Biochemist: The target is chorismate lyase from Nostocales.

Target sequence: MSQPVSLKNLFINGSFGSVVLGMNPEKVRLLLGIATAEYQYNLSNPDELMWVYGNIAFFFKNQVLAEIGWQTHIYTYEPYLPDAGLIPLDPWIICNGLTVVEAERELRRNSINFRKVTIPKGLTFEGDSVVELITSCNTRLIFRSYLNWQLEGFNLSKRFQIDTPLETFLEFYTY

Starting binder: KYPEKVQKKVEEAIELVNKAAEEGKLSRKKLREEVLSAEGYTEEEKKIVLREQAYAIMVIRFMR

This is the structural model for those sequences.
């Protein structure tokens, strides 16, 4: 009997069910099954792969899981896993239309420690402002002013940690 | 992977993402609007193109 995956736990402890960053691709496949799609996203480096389960992306680099990500768009209401894998997903509060205010409230209600990082207007190519809510396990919620302060997506990677200097966030958004 | 018509649009959308990224002009808003305004595609076909576009954008961001 497979255990449900809760996205709440991704923000609490960095766990996507039993899957965590640093896990080798073979183990991820054993735990999640065959991916919906597999891409070699860097033709110059065959170790750089992206696997998609439903609409959630898993990025591999140097033979380990390096990033888990998901992004909204007009036709995507919430994260999901493929039905064939028989692993239920509880998306928690994560959906298209989640506002930064609602997310802050829910993080506080659930006693989830987070840092709010603000990228000032004008630094992104869209010229908008960005707010990230990054939890103690380094999972990020990303909100954009051009989306009326609604969720762009979530991301867990080793590149960003709750104590990452603001400068590093600024550099990420100015390229 | 997709029917020829849709596959060509997916490839075009990915090319536009990569070109915008190379130019330092990556705008998810503008790239989405280009797909949404395309004539001759069903809603389902546009969903496919937008999904593949989103993955291309995520790849660009991951590789940074």
């Amino acid at each position: 009997m497979s255990q449900p995956v809760s996205l709440k736990n991704l923000f609490i402890n960095g766990s996507f069910g039993s899957v965590v960053l640093g896990m080798n691709p073979e183990k991820v496949r054993l735990l999640l099954g065959i991916a919906t799609a597999e891409y070699q996203y860097n033709l110059s480096n065959p170790d750089e792969l992206m696997w998609v389960y439903g609409n959630i992306a898993f990025f591999f680099k140097n033979q380990v899981l390096a990033e888990i990500g998901w992004q909204t768009h007009i036709y995507t209401y919430e994260p999901y896993l493929p039905d064939a894998g028989l692993i239920p997903l509880d998306p928690w509060i994560i959906c298209n239309g989640l506002t930064v205010v609602e997310a802050e409230r829910e993080l506080r209600r659930n006693s989830i420690n987070f840092r709010k990082v603000t990228i000032p207007k004008g630094l992104t190519f869209e010229g908008d402002s960005v707010v990230e809510l990054i939890t103690s396990c380094n999972t990020r919620l990303i909100f954009r002013s051009y989306l009326n302060w609604q969720l762009e997506g979530f991301n867990l990677s080793k590149r960003f940690q709750i104590d990452t200097p603001l400068e590093t966030f600024l550099e990420f958004y100015t390229y | 992977k997709y029917p020829e018509k849709v596959q060509k649009k997916v490839e075009e959308a990915i090319e536009l993402v990569n070109k915008a990224a190379e130019e330092g002009k990556l705008s998810r808003k503008k790239l989405r609007e280009e797909v949404l305004s395309a004539e001759g595609y069903t809603e389902e076909e546009k969903k496919i193109v937008l999904r593949e576009q989103a993955y291309a954008i995520m790849v660009i961001r991951f590789m940074r």

Structural biologist: All structures and binding effects here are computed predictions that experiments would have to confirm.

Biochemist: Round 1 makes K29->I/R61->D in the binder. What do those residues touch?

Structural biologist: K29 lies against target Y146, with a backbone hydrogen bond to E126. R61 touches target F172 and forms a salt bridge with E152, but sits near the positive R144. Predicted binding is improved, making this the template for further changes. I29 keeps the lysine's contacts and also rests on target E126, while D61 keeps F172 and bonds through its backbone to R159. Relieved repulsion at position 61 may help, although binder R28 now approaches R144, and neither change can be credited alone.

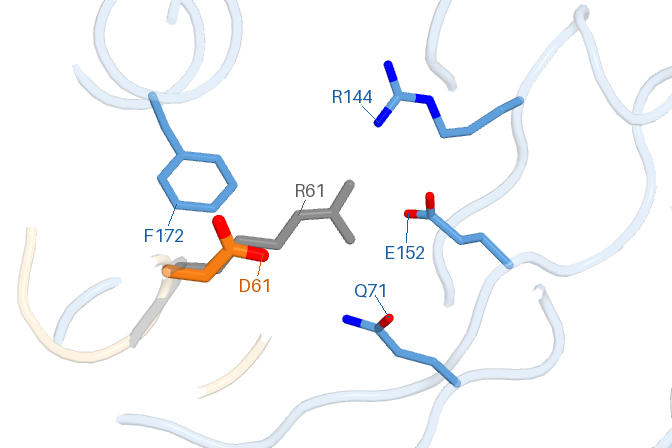
R61->D near target Q71, R144, E152 and F172, with the old side chain gray, the new one orange and target residues blue. Here and below, any dashes link polar atoms that lie close in one sampled model; the text goes by what most predictions agree on, which may be fewer bonds.

Biochemist: What about F62->W/R64->E in round 2?

Structural biologist: F62, in helix 3, nestles among target Y41, F59, K61, A66 and E67. The terminal R64 hydrogen-bonds with target R159 and F172 and touches Y175. Predicted affinity decreases sharply, so the template stays. The binder cannot be placed reliably, which leaves no contacts to interpret. Tryptophan may be too bulky, or the charge reversal may be costly.

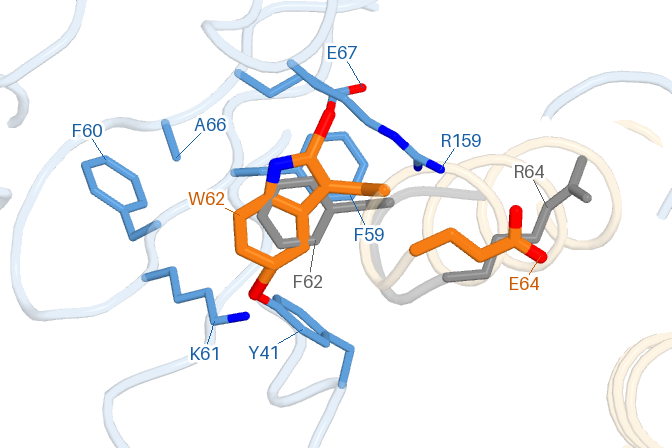
F62->W/R64->E with target Y41, F59, K61, E67 and R159.

Biochemist: Round 3 is I60->V.

Structural biologist: I60, in helix 3, makes no lasting contact with the target. Predicted binding is unchanged, and isoleucine stays. Valine makes none either, so the missing methyl group probably matters little.

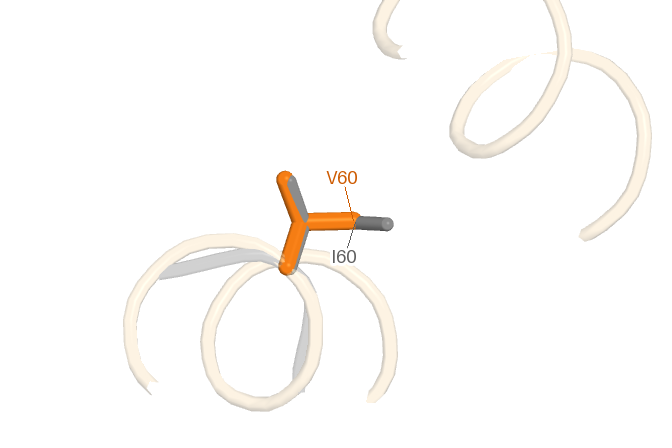
I60->V, with no target residue close enough to show.

Biochemist: And A54->T in round 4?

Structural biologist: A54, in helix 3, rests against target H73. The variant comes out ahead in the prediction and becomes the template. Threonine meets target Q71 instead, and its larger, partly polar side chain may fit better beside that polar strand residue.

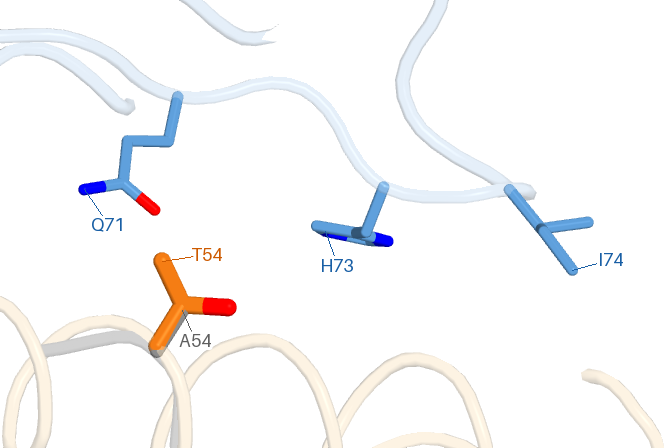
A54->T beside target Q71, H73 and I74.

Biochemist: Round 5 brings D61->F. What happens?

Structural biologist: D61 touches target F172 in the template. The two designs score about level, so aspartate remains. Phenylalanine also touches F172 and makes a backbone bond to target R159, while binder T54 loses Q71. A negative charge therefore seems unnecessary at position 61.

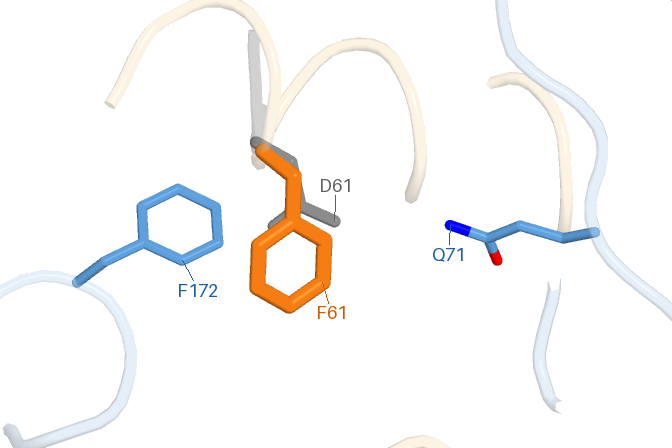
D61->F near target Q71 and F172.

Biochemist: How does I60->L fare in round 6?

Structural biologist: In this template I60 just grazes target Y175. Predicted affinity holds steady, and the change is not kept. Leucine has no stable target contact, and a backbone bond to Y175 passes from binder A21 to L26. Position 60 appears tolerant of similar aliphatic residues.

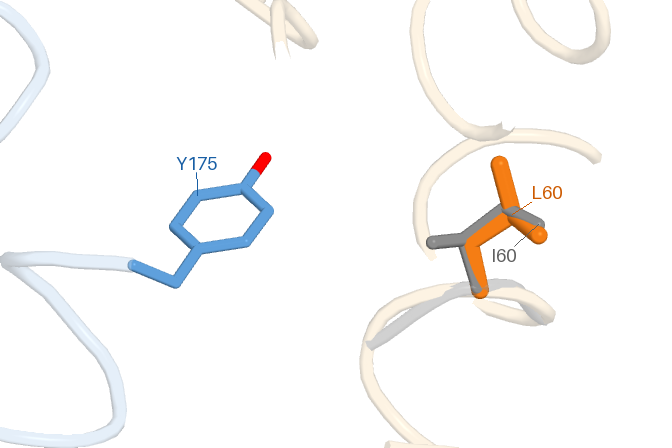
I60->L with target Y175.

Biochemist: Round 7 combines F62->L/R64->K.

Structural biologist: F62 occupies the patch around target Y41 and F59, and R64 engages R159, F172 and Y175. This variant is expected to be a weaker binder and is set aside. Leucine loses target K61 and A66, while lysine keeps F172 and Y175 but loses the backbone bond to R159. Either loss could contribute, and conserving hydrophobicity and charge is apparently not enough.

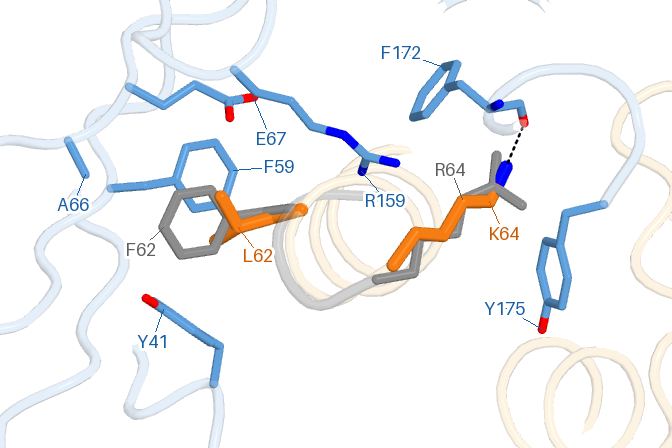
F62->L/R64->K among target Y41, F59, R159, F172 and Y175.

Biochemist: What does R51->F do in round 8?

Structural biologist: R51, in helix 3, only brushes target H73. Predicted binding is unchanged, as is the template. Phenylalanine lies against target N55. Binder Y55 gains target N55 and A57 but gives up Y39, and binder I29 loses its bond to E126. The gains and losses may cancel.

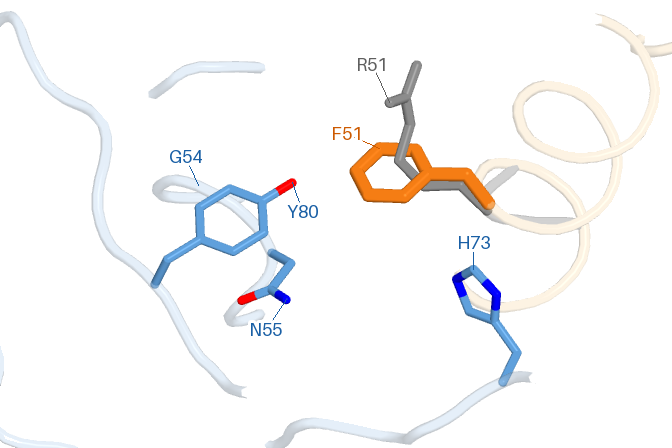
R51->F near target G54, N55, H73 and Y80.

Biochemist: Round 9 is F62->A, removing the ring.

Structural biologist: That ring contacts target Y41, F59, K61, A66 and E67. The variant scores about the same as the template, which is retained. Alanine reaches only F59. Elsewhere, binder R32 gains hydrogen bonds to target H73 and Y75, while binder E43 loses its bond to Y75. The new bonds may compensate, or the ring may contribute less than its contacts suggest.

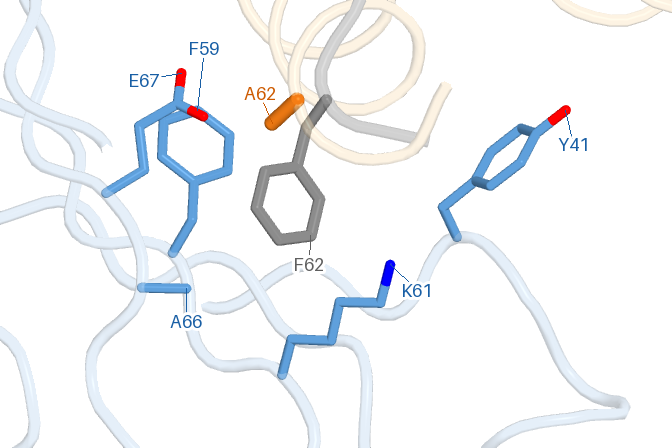
F62->A with target Y41, F59, K61, A66 and E67.

Biochemist: And Y55->N/R64->W in round 10?

Structural biologist: Y55, in helix 3, covers the target's strand residues Y39, M50 and V52, and R64 donates a hydrogen bond to the backbone of target F172. Predicted binding is reduced, so neither change is kept. Asparagine hardly reaches the tyrosine's partners. Tryptophan adds contact with target F160 and E171 but lacks the F172 bond. Lost hydrophobic cover and the missing bond are both plausible causes.

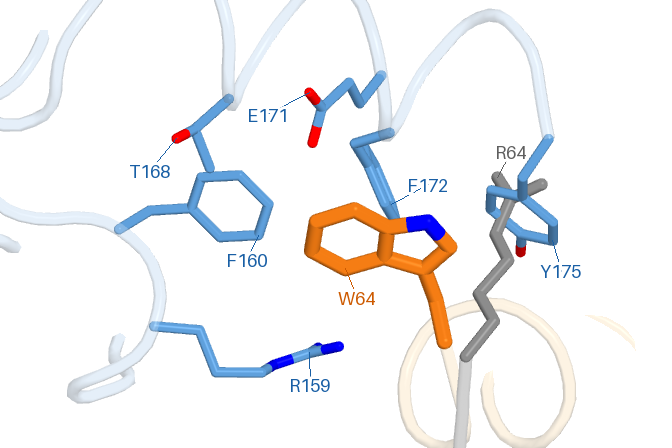
R64->W among target R159, F160, E171, F172 and Y175.

Biochemist: Round 11 shortens a side chain with E43->D.

Structural biologist: E43, in helix 3, hydrogen-bonds to target Y75. The prediction puts the variant level with the template, and glutamate stays. Aspartate only skims Y75, and binder I29 loses its bond to target E126. The Y75 bond seems dispensable, perhaps because water can replace it.

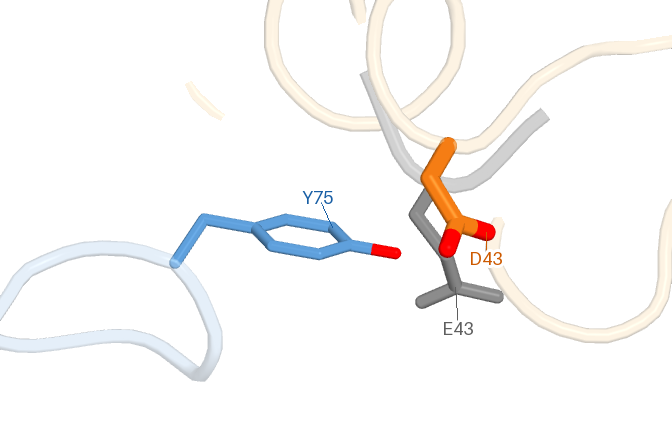
E43->D beside target Y75.

Biochemist: What about I29->N/Y55->M in round 12?

Structural biologist: I29, in helix 2, contacts target E126 and Y146, while Y55 lies over Y39, M50 and V52. Predicted affinity is essentially the same, and the template stands. Asparagine retains Y146 and the backbone bond to E126, and methionine still covers M50 and V52. A nonaromatic hydrophobic residue may suffice at 55, though the paired change leaves that uncertain.

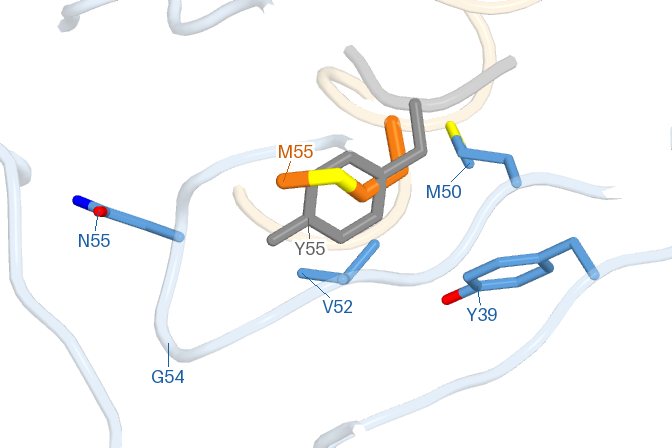
Y55->M near target Y39, M50 and V52.

Biochemist: Round 13 replaces two arginines, R32->L/R51->V.

Structural biologist: Both have only glancing contacts, R32 in helix 2 with target Y146 and R51 with H73. The variant comes out far behind in the prediction and is dropped. Leucine has no persistent target contact, and valine still brushes H73. Binder R28 and I29 lose their backbone bonds to target E126, and binder A21 its bond to Y175. The arginines' own contacts don't explain so large an effect, but helix 2 may have shifted.

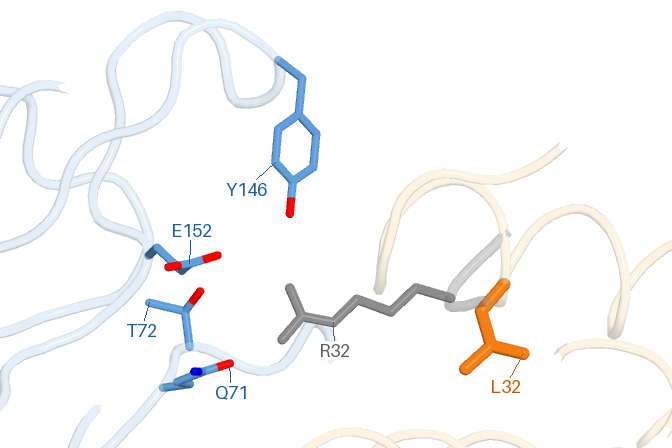
R32->L with target Q71, T72, Y146 and E152.

Biochemist: How does K47->T/R64->P do in round 14?

Structural biologist: K47, in helix 3, leans on target Y75, and R64 bonds to R159 and F172. Predicted binding is greatly reduced, so the template is kept. Threonine still meets Y75, but proline loses the arginine's partners and merely grazes target K61. Proline restricts the backbone and cannot donate a hydrogen bond, making it the likelier cause, though it isn't tested alone.

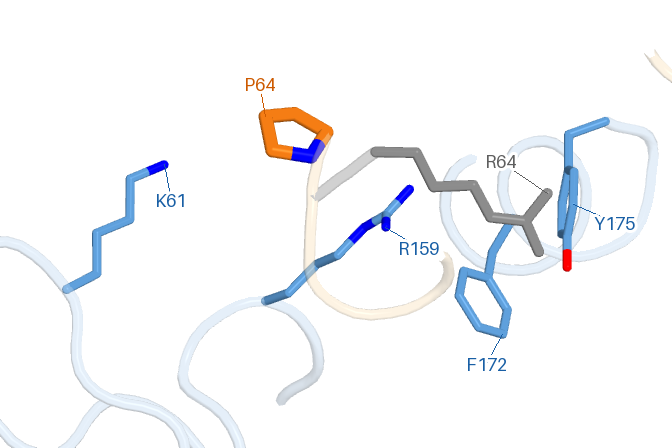
R64->P near target K61, R159, F172 and Y175.

Biochemist: Round 15 is R28->V.

Structural biologist: R28, in helix 2, makes a backbone bond and a salt bridge to target E126, while lying near the target's R144. Predicted affinity increases, and this becomes the template. Valine keeps the backbone bond, binder K46 gains target Y75, and binder M58 gains W70. Removing the repulsion from R144 plausibly outweighs losing the salt bridge.

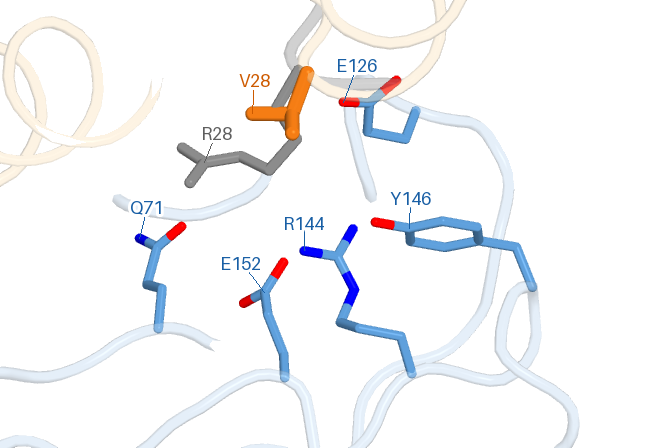
R28->V among target E126, R144, Y146 and E152.

Biochemist: And L50->K in round 16?

Structural biologist: L50, in helix 3, sits against target H73 and Y75. The variant scores below the template and is not carried forward. Lysine keeps only H73, and binder L36 also loses Y75. That aromatic loop probably prefers a nonpolar neighbor to a charged one.

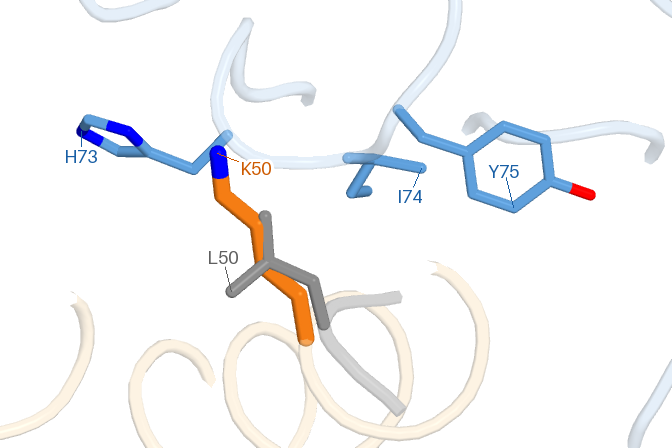
L50->K beside target H73, I74 and Y75.

Biochemist: What happens with R64->Y in round 17?

Structural biologist: R64 touches target F172, bonds to its backbone, and uses its own backbone to bond with R159. Predicted binding is reduced, so arginine stays. Tyrosine rests on target Y175 and makes neither bond. This single change suggests that aromatic contact cannot replace those polar links.

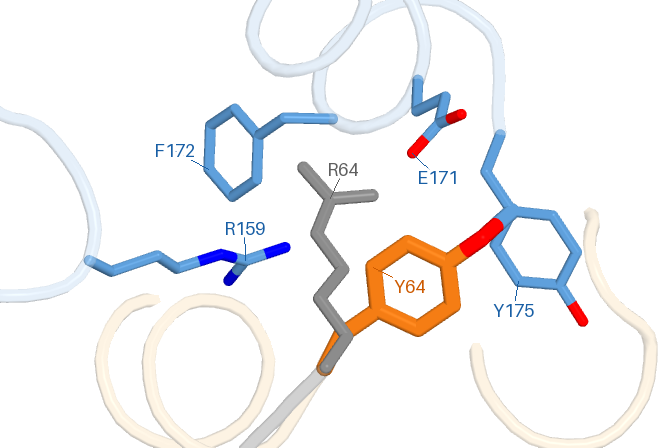
R64->Y with target R159, E171, F172 and Y175.

Biochemist: Which design is best overall?

Structural biologist: The template from round 15, carrying R28->V/K29->I/A54->T/R61->D. It scores far above the start, and its interface is predicted with confidence.

Final binder: KYPEKVQKKVEEAIELVNKAAEEGKLSVIKLREEVLSAEGYTEEEKKIVLREQTYAIMVIDFMR

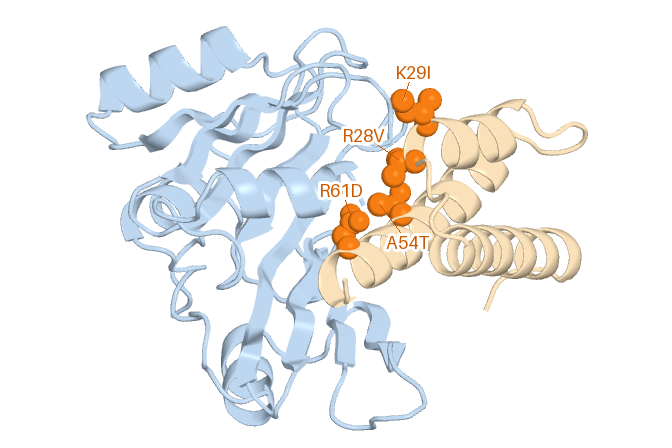
The final complex, with the target pale blue, the binder pale orange and side chains that differ from the start as orange spheres.

Biochemist: So what does this target want from a binder?

Structural biologist: The predictions favor a largely hydrophobic face on helix 3. Binder Y55, M58 and V59 cover the target surface around M50, V52 and F59, although 58 and 59 are never varied. Leucine at 50 suits the target's H73 and Y75 loop, and threonine is preferred to alanine at 54, beside target Q71. On helix 2, positions 28 and 29 hold target E126 through backbone bonds, which need no positive side chain. Arginine is favored at 64, linking to target R159 and F172, and every variant replacing it falls behind.

The predictions argue against lysine at 50, against replacing R32 and R51 together with aliphatic residues, and against positive charge near target R144, at position 28 and possibly 61. There is latitude at 43 and 60, and even alanine is tolerated at 62, so a residue with many contacts is not necessarily essential.